Q: The target is a DUF6292 domain-containing protein from Kutzneria.

Target sequence: MNVDPDSLTARGLANYVVSVAAALRVPGHAVHHEVSELSSAYLALHRRSPVFPEMDLMLLWDERHGWSVALETAPADDPVVLAYLGGDVLAEADEVHRFVEDVIAGRCPGQPEAPTPLDHDQIEELVWRLAARAEDGLAA

Starting nanobody, numbered sequentially: QLQLVESGGGLVQAGGSMRLSCAASGTIANYVMGWHRQAPGKQRELVAKIYKTVTSYDDSVKGRFTISRDNTKNTVYLQMNSLKVEDTAVYYCAAGDVFNIPYDYWGQGTQVTVSS

The predicted pose of the binder on its target:
């Protein structure tokens, strides 16, 4: 999405990513997000799956595919995704938390293939959904 | 049901090289593929595994063995270099879900014998 870094949408994405990090008890220094043509987020989980116990897991988000858990490869290499959550790209933080725990426990959550990416109209809707999250979380 | 057939085993002198192949009856793209071995009187042990571009090796074979896969041929390979007498075993190909241990599918095995 192409939005101003000071926009309500950009703040909404930051708030959403922080809420997911909080549910997973991931500290702020292990969390990254970027608002760009393809907005993304990265959380270093410092957890491992039983299938590749020598590799750390990371939690990834992008605006077209939503959440996924991947093996942490070198920065120059493509991530190796173990599972995509599927469904809503703005899944509730507790749902993302359960998804991550299922991967770590060796359960078969989500799906192995990337979901159908959001189209242009769905990205326009996502912009409004994120803008709303900037205001909802701060109304208290 | 996925079926796995190993080939390429045989007799080789210590220091030599050998390449094992594992042909699958269907697509392997989303499986963890592995090579295990069992020497006489010992338990079966993991040698190497691969999922997409990620590989993992037992310490006893690191630097000597290389696992690879060709998804278009539904085939997994084990290149074994600098072979030692202690590498003598039946080598089994296995396939499983990326989330589960143990593996769901096993081949019949191929014998590798390393002579001194």
């Amino acid at each position: 999405m192409n939005v101003d870094p000071d926009s309500l949408t950009a703040r909404g994405l930051a708030n959403y990513v922080v809420s997911v990090a909080a549910a997973l008890r991931v500290p702020g220094h292990a969390v990254h997000h970027e608002v760009s043509e393809l907005s993304s987020a990265y959380l270093a989980l410092h957890r491992r799956s039983p299938v590749f116990p020598e590799m750390d897991l990371m939690l990834l988000w992008d605006e077209r595919h939503g959440w996924s858990v991947a093996l942490e490869t070198a920065p120059a290499d493509d991530p190796v995704v173990l599972a995509y959550l599927g469904g809503d790209v703005l899944a509730e933080a507790d749902e993302v938390h359960r998804f991550v725990e299922d991967v770590i426990a060796g359960r078969c959550p989500g799906q192995p293939e990337a979901p159908t990416p959001l189209d242009h109209d769905q990205i326009e809707e996502l912009v409004w959904r994120l803008a709303a999250r900037a205001e909802d979380g701060l109304a208290a | 049901q996925l079926q796995l057939v190993e080939s390429g085993g045989g007799l080789v002198q210590a220091g030599g090289s050998m390449r094992l192949s594992c042909a699958a009856s269907g697509t392997i793209a989303n499986y963890v593929m592995g090579w295990h071995r069992q020497a006489p009187g010992k338990q079966r042990e993991l040698v190497a595994k691969i999922y997409k571009t990620v590989t993992s090796y037992d310490d006893s074979v690191k630097g000597r063995f290389t696992i690879s896969r060709d998804n278009t041929k539904n085939t997994v390979y084990l290149q074994m270099n600098s072979l030692k007498v202690e590498d003598t075993a039946v080598y089994y190909c296995a396939a499983g879900d990326v989330f589960n241990i143990p593996y769901d599918y096993w081949g019949q095995g191929t014998q590798v014998t390393v002579s001194s």

A: All the structures and binding outcomes discussed here are computed predictions, not measurements.

Q: What does K49L do to the starting binder?

A: Binder Lys49, in CDR2, hydrogen-bonds to the backbone of target Val51 and lies against target Phe52. Predicted binding is weaker with leucine, so lysine stays. Leucine touches both residues but cannot make the hydrogen bond, a likely reason for the decline. The bond from binder Ser56 to target Glu54 also disappears.

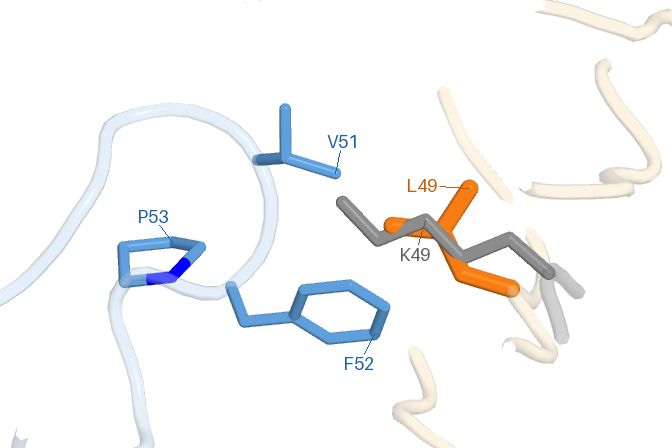
K49L beside target Val51, Phe52 and Pro53, with the old side chain gray, the new one orange and target residues blue. In every panel, a dashed line is a polar contact in that particular model; only those that persist from model to model count as bonds in the text.

Q: What about K49Y, Y51Q and V54Y together?

A: Besides Lys49, this changes two CDR2 residues on a hydrophobic patch. Binder Tyr51 meets target Phe52, Val80 and Leu82, while binder Val54 meets target Phe52, Met55, Leu71 and Val80. The combination is predicted to be strongly deleterious and is dropped. The binder cannot be placed reliably on the target, so contacts offer no explanation and no single substitution can be blamed.

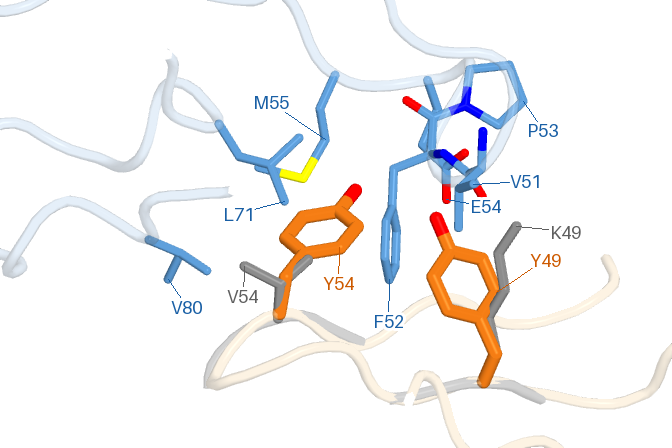
V54Y and K49Y overlaid on the earlier design's pose, near target Val51, Phe52, Met55 and Val80.

Q: How does a design with N30Y, Y51F and I101P fare?

A: Binder Asn30, in CDR1, hydrogen-bonds to target Glu113, Tyr51 sits on the hydrophobic patch, and Ile101, in CDR3, rests against target Pro50 and Val51. The modelled interface improves, making this the best design so far.

Tyr30 lies against target Pro112 and Glu113, while Phe51 and Pro101 keep their predecessors' partners. Binder Lys52 gains a hydrogen bond to the backbone of target Val81, and binder Ser56 loses its bond to target Glu54. The added packing may help, but this design alone cannot separate the three substitutions.

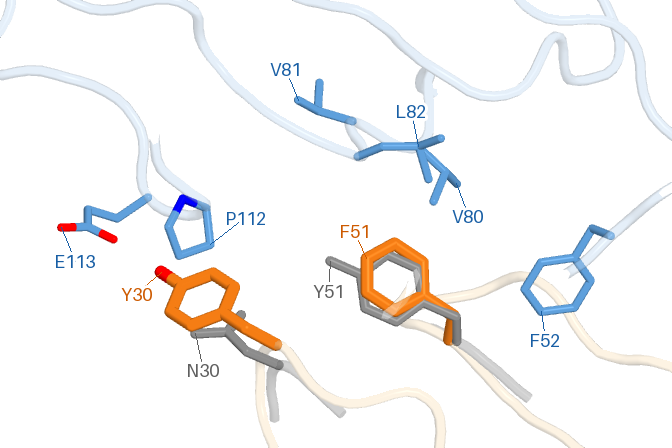
Y51F and N30Y with target Phe52, Val80, Leu82, Pro112 and Glu113.

Q: With those carried forward, what does D97S do?

A: Binder Asp97, in CDR3, only grazes target Val51 and Cys108. Serine is expected to enhance affinity and is kept. Its contacts are just as marginal, so they do not explain the gain. Removing a charge near a largely nonpolar surface is one possible cause.

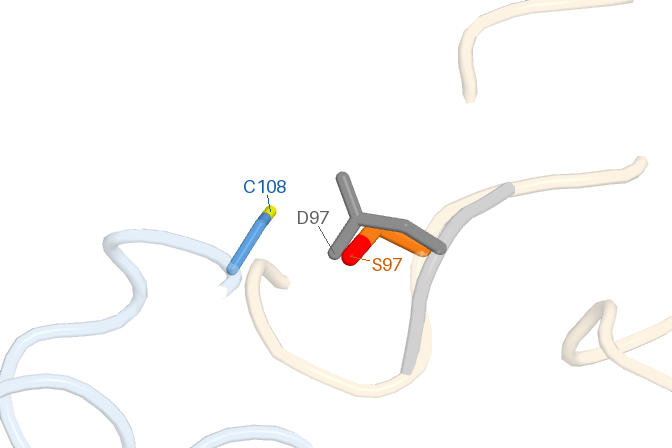
D97S beside target Cys108.

Q: And I50L, V54P and N100Y in one design?

A: Binder Ile50, in CDR2, brushes target Phe52, and Asn100, in CDR3, brushes target Val51 and Gly106. Val54 sits on the hydrophobic patch. This design is predicted to bind much more weakly and is set aside. Leu50 and Tyr100 remain peripheral, while Pro54 no longer reaches target Leu71. Proline might also distort the CDR2 backbone, though its effect is not isolated.

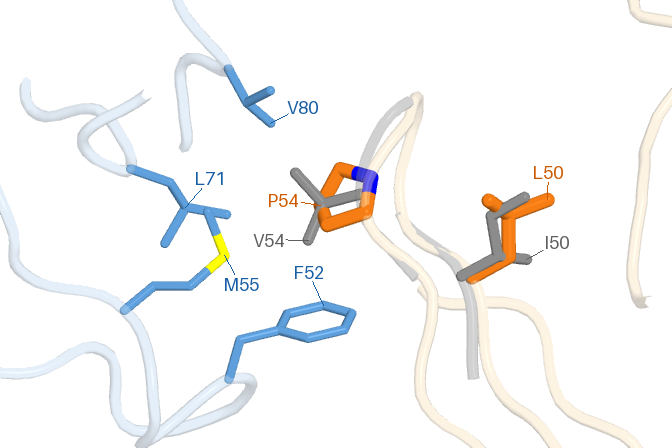
V54P and I50L with target Phe52, Met55, Leu71 and Val80.

Q: What happens with K49W?

A: Binder Lys49 still bonds to the backbone of target Val51 and touches target Phe52. With tryptophan the modelled interface deteriorates, so lysine remains. The ring keeps the Phe52 contact but not the hydrogen bond, and neighbouring contacts rearrange. As with leucine, hydrophobic bulk seems a poor replacement for that bond.

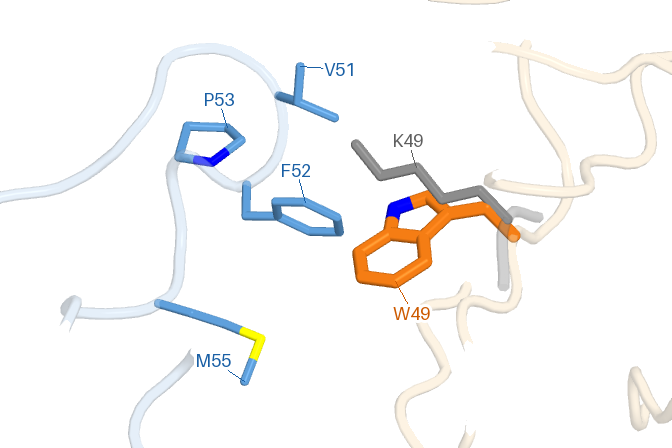
K49W with target Val51, Phe52, Pro53 and Met55.

Q: What comes of combining Y30H, F51W and P102E?

A: Binder Tyr30 touches target Pro112 and Glu113, and binder Phe51 touches target Phe52, Val80 and Leu82. Pro102, in CDR3, has no lasting target contact. Predicted binding is far weaker, and none of the three is kept.

His30 hydrogen-bonds to Glu113 but loses Pro112, Trp51 loses Val80, and Glu102 finds no stable partner. Tryptophan may fit the patch poorly, but the other substitutions could also contribute.

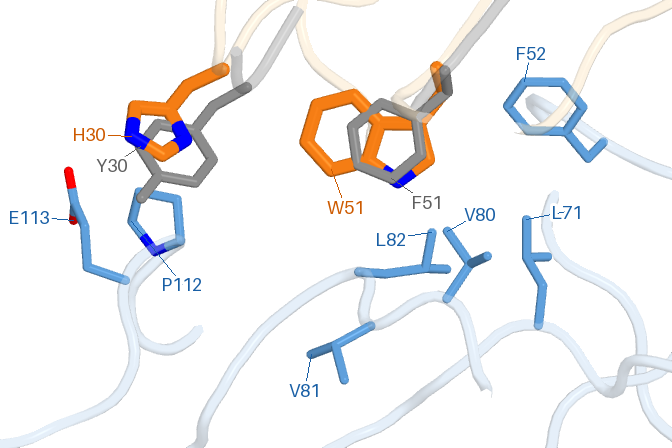
F51W and Y30H with target Phe52, Val80, Leu82, Pro112 and Glu113.

Q: What does the reversal Y30N do alone?

A: It removes the binder ring lying against target Pro112 and Glu113. This is expected to reduce affinity, so tyrosine stays. Asparagine recovers its hydrogen bond to Glu113 but gives up the packing, suggesting that a ring against this target loop is worth more than the bond alone.

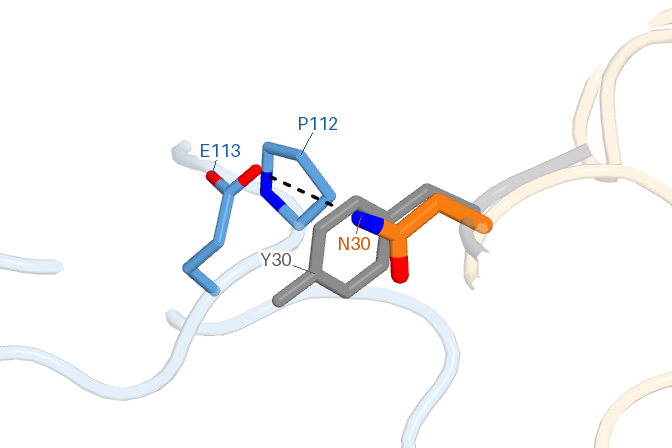
Y30N beside target Pro112 and Glu113.

Q: How about V54Y by itself?

A: Binder Val54 contacts target Phe52, Met55, Leu71 and Val80. Tyrosine is predicted to be beneficial and joins the best design so far. It keeps all those partners and also reaches target Glu54, forming a hydrogen bond. Binder Lys49 gains a salt bridge to the same glutamate, and binder Val32 and Val98 now meet target Phe52, although binder Ser56 and Phe99 lose some contacts.

Tyrosine probably suits a hydrophobic patch with a polar rim. Its earlier pairing with K49Y and Y51Q shows how a combination can hide a useful substitution.

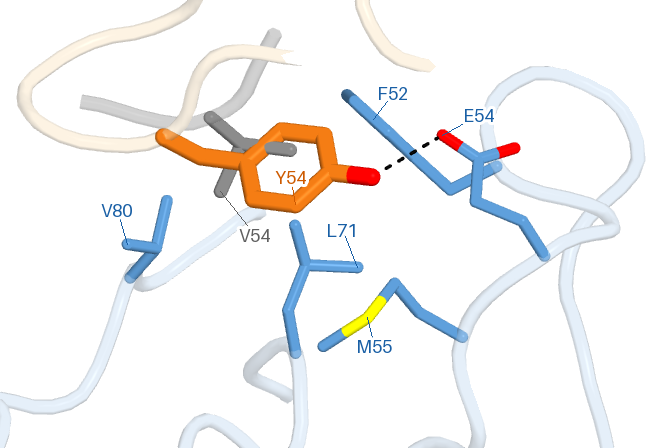
V54Y with target Phe52, Glu54, Met55, Leu71 and Val80.

Q: What does K49L do in this new setting?

A: Binder Lys49 now has the salt bridge to target Glu54, alongside its contacts with target Val51 and Phe52. The leucine design is again predicted to bind more weakly and is dropped. Leucine only skims Phe52, and binder Tyr54 also loses its hold on the glutamate. Lysine appears to support a small polar network.

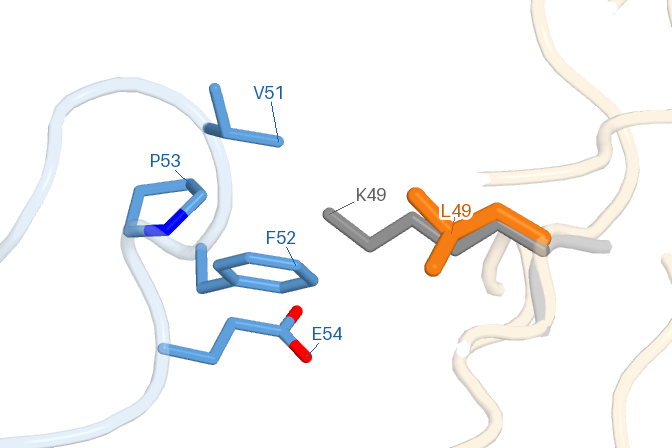
K49L with target Val51, Phe52, Pro53 and Glu54.

Q: And Y54E?

A: Binder Tyr54 covers the hydrophobic patch and bonds to target Glu54. The modelled interface deteriorates sharply, so tyrosine is retained. The new glutamate still touches target Phe52, Met55 and Leu71, but loses Val80 and sits close to the negative charge of target Glu54. Repulsion is a likely cost, along with the loss of binder Lys49's salt bridge.

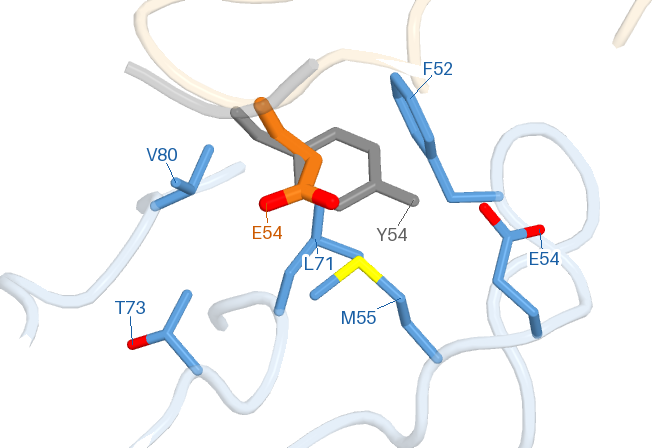
Y54E with target Phe52, Glu54, Met55, Leu71 and Val80.

Q: What is the effect of F51M?

A: Binder Phe51 spans target Phe52, Val80 and Leu82. Methionine is expected to reduce affinity greatly and is not kept. It holds only Phe52, and binder Val98 loses touch with target Leu82. A flexible chain apparently cannot cover this surface as the flat ring does, despite being hydrophobic.

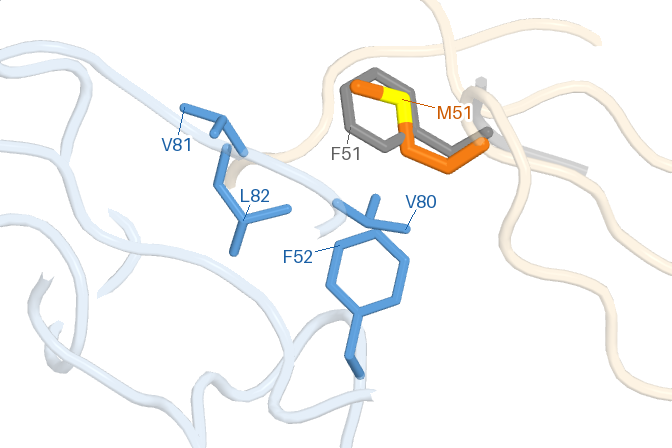
F51M with target Phe52, Val80, Val81 and Leu82.

Q: How does Y30H fare alone?

A: Binder Tyr30 rests against target Pro112 and Glu113. The substitution is predicted to be neutral, and the best design so far keeps tyrosine. Histidine preserves both contacts and adds a hydrogen bond to Glu113, so either ring seems adequate. This suggests that the earlier decline with F51W and P102E owed more to one or both of those substitutions.

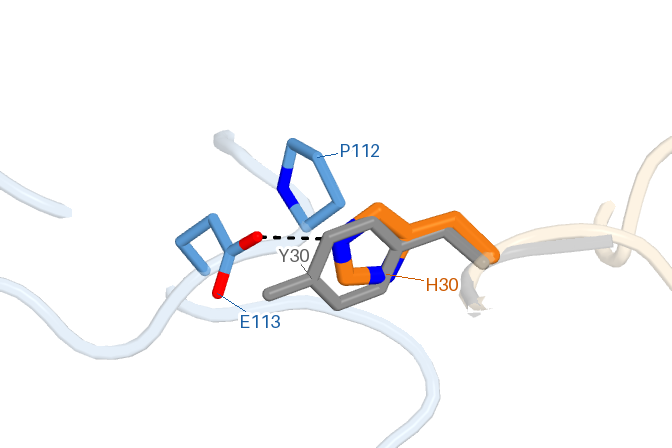
Y30H beside target Pro112 and Glu113.

Q: What about Y54L?

A: Binder Tyr54 links the hydrophobic patch to target Glu54. Predicted binding is much weaker with leucine, which is dropped. It touches target Phe52, Met55 and Val80 but misses Leu71 and Glu54. The salt bridge from binder Lys49 goes too, and CDR1 contacts shift. Leucine probably lacks both the reach and the polar tip that help tyrosine here.

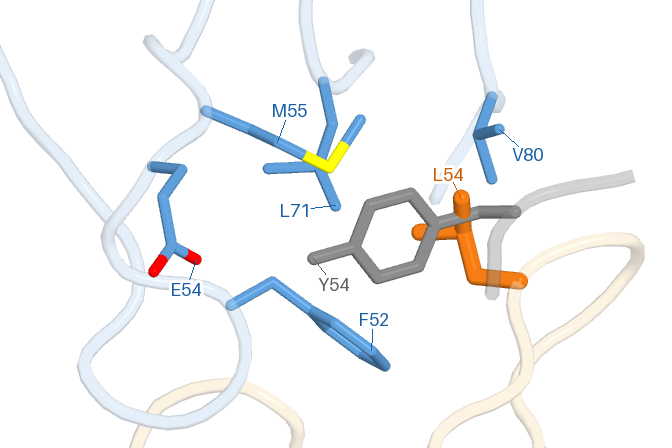
Y54L with target Phe52, Glu54, Met55, Leu71 and Val80.

Q: What does K52V do?

A: Binder Lys52, in CDR2, hydrogen-bonds to the backbone of target Val81. Valine is predicted to be strongly deleterious, so lysine stays. Valine touches target Val80 but cannot supply that bond. Binder Lys49 loses its salt bridge, and both it and binder Val98 lose contact with target Phe52. The backbone bond may therefore help position the wider interface.

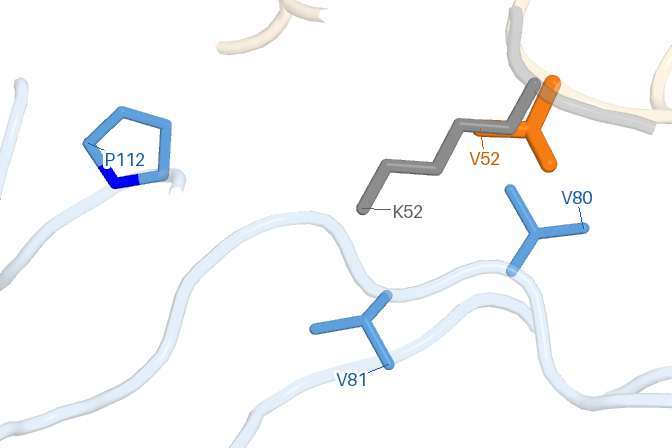
K52V with target Val80, Val81 and Pro112.

Q: Which design is best overall?

A: The one carrying N30Y, Y51F, V54Y, D97S and I101P. It is predicted to bind far more tightly than the start, with a confidently modelled interface.

Final sequence: QLQLVESGGGLVQAGGSMRLSCAASGTIAYYVMGWHRQAPGKQRELVAKIFKTYTSYDDSVKGRFTISRDNTKNTVYLQMNSLKVEDTAVYYCAAGSVFNPPYDYWGQGTQVTVSS

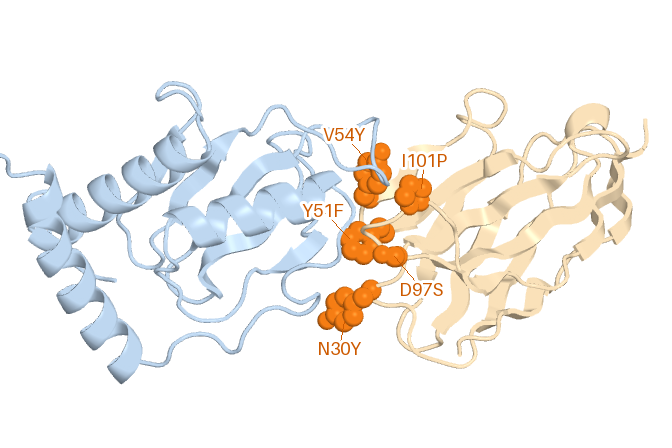
The final complex, with the target pale blue, the binder pale orange and side chains that differ from the start as orange spheres.

Q: What does this target want from a binder?

A: The predictions favor CDR2 aromatics on the patch formed by target Phe52, Met55, Leu71, Val80 and Leu82: phenylalanine at binder position 51, and tyrosine at 54, which also bonds to target Glu54. They favor binder Lys49 and Lys52 for hydrogen bonds to the target backbone, with Lys49 also pairing with that glutamate.

Elsewhere they prefer tyrosine or histidine at binder position 30, against target Pro112 and Glu113, and serine over aspartate at 97. Binder Val32, Val98, Phe99 and Pro101 add nonpolar contacts, though none is varied alone.

They disfavor hydrophobic replacements for either lysine, methionine at 51, asparagine at 30, and leucine or glutamate at 54.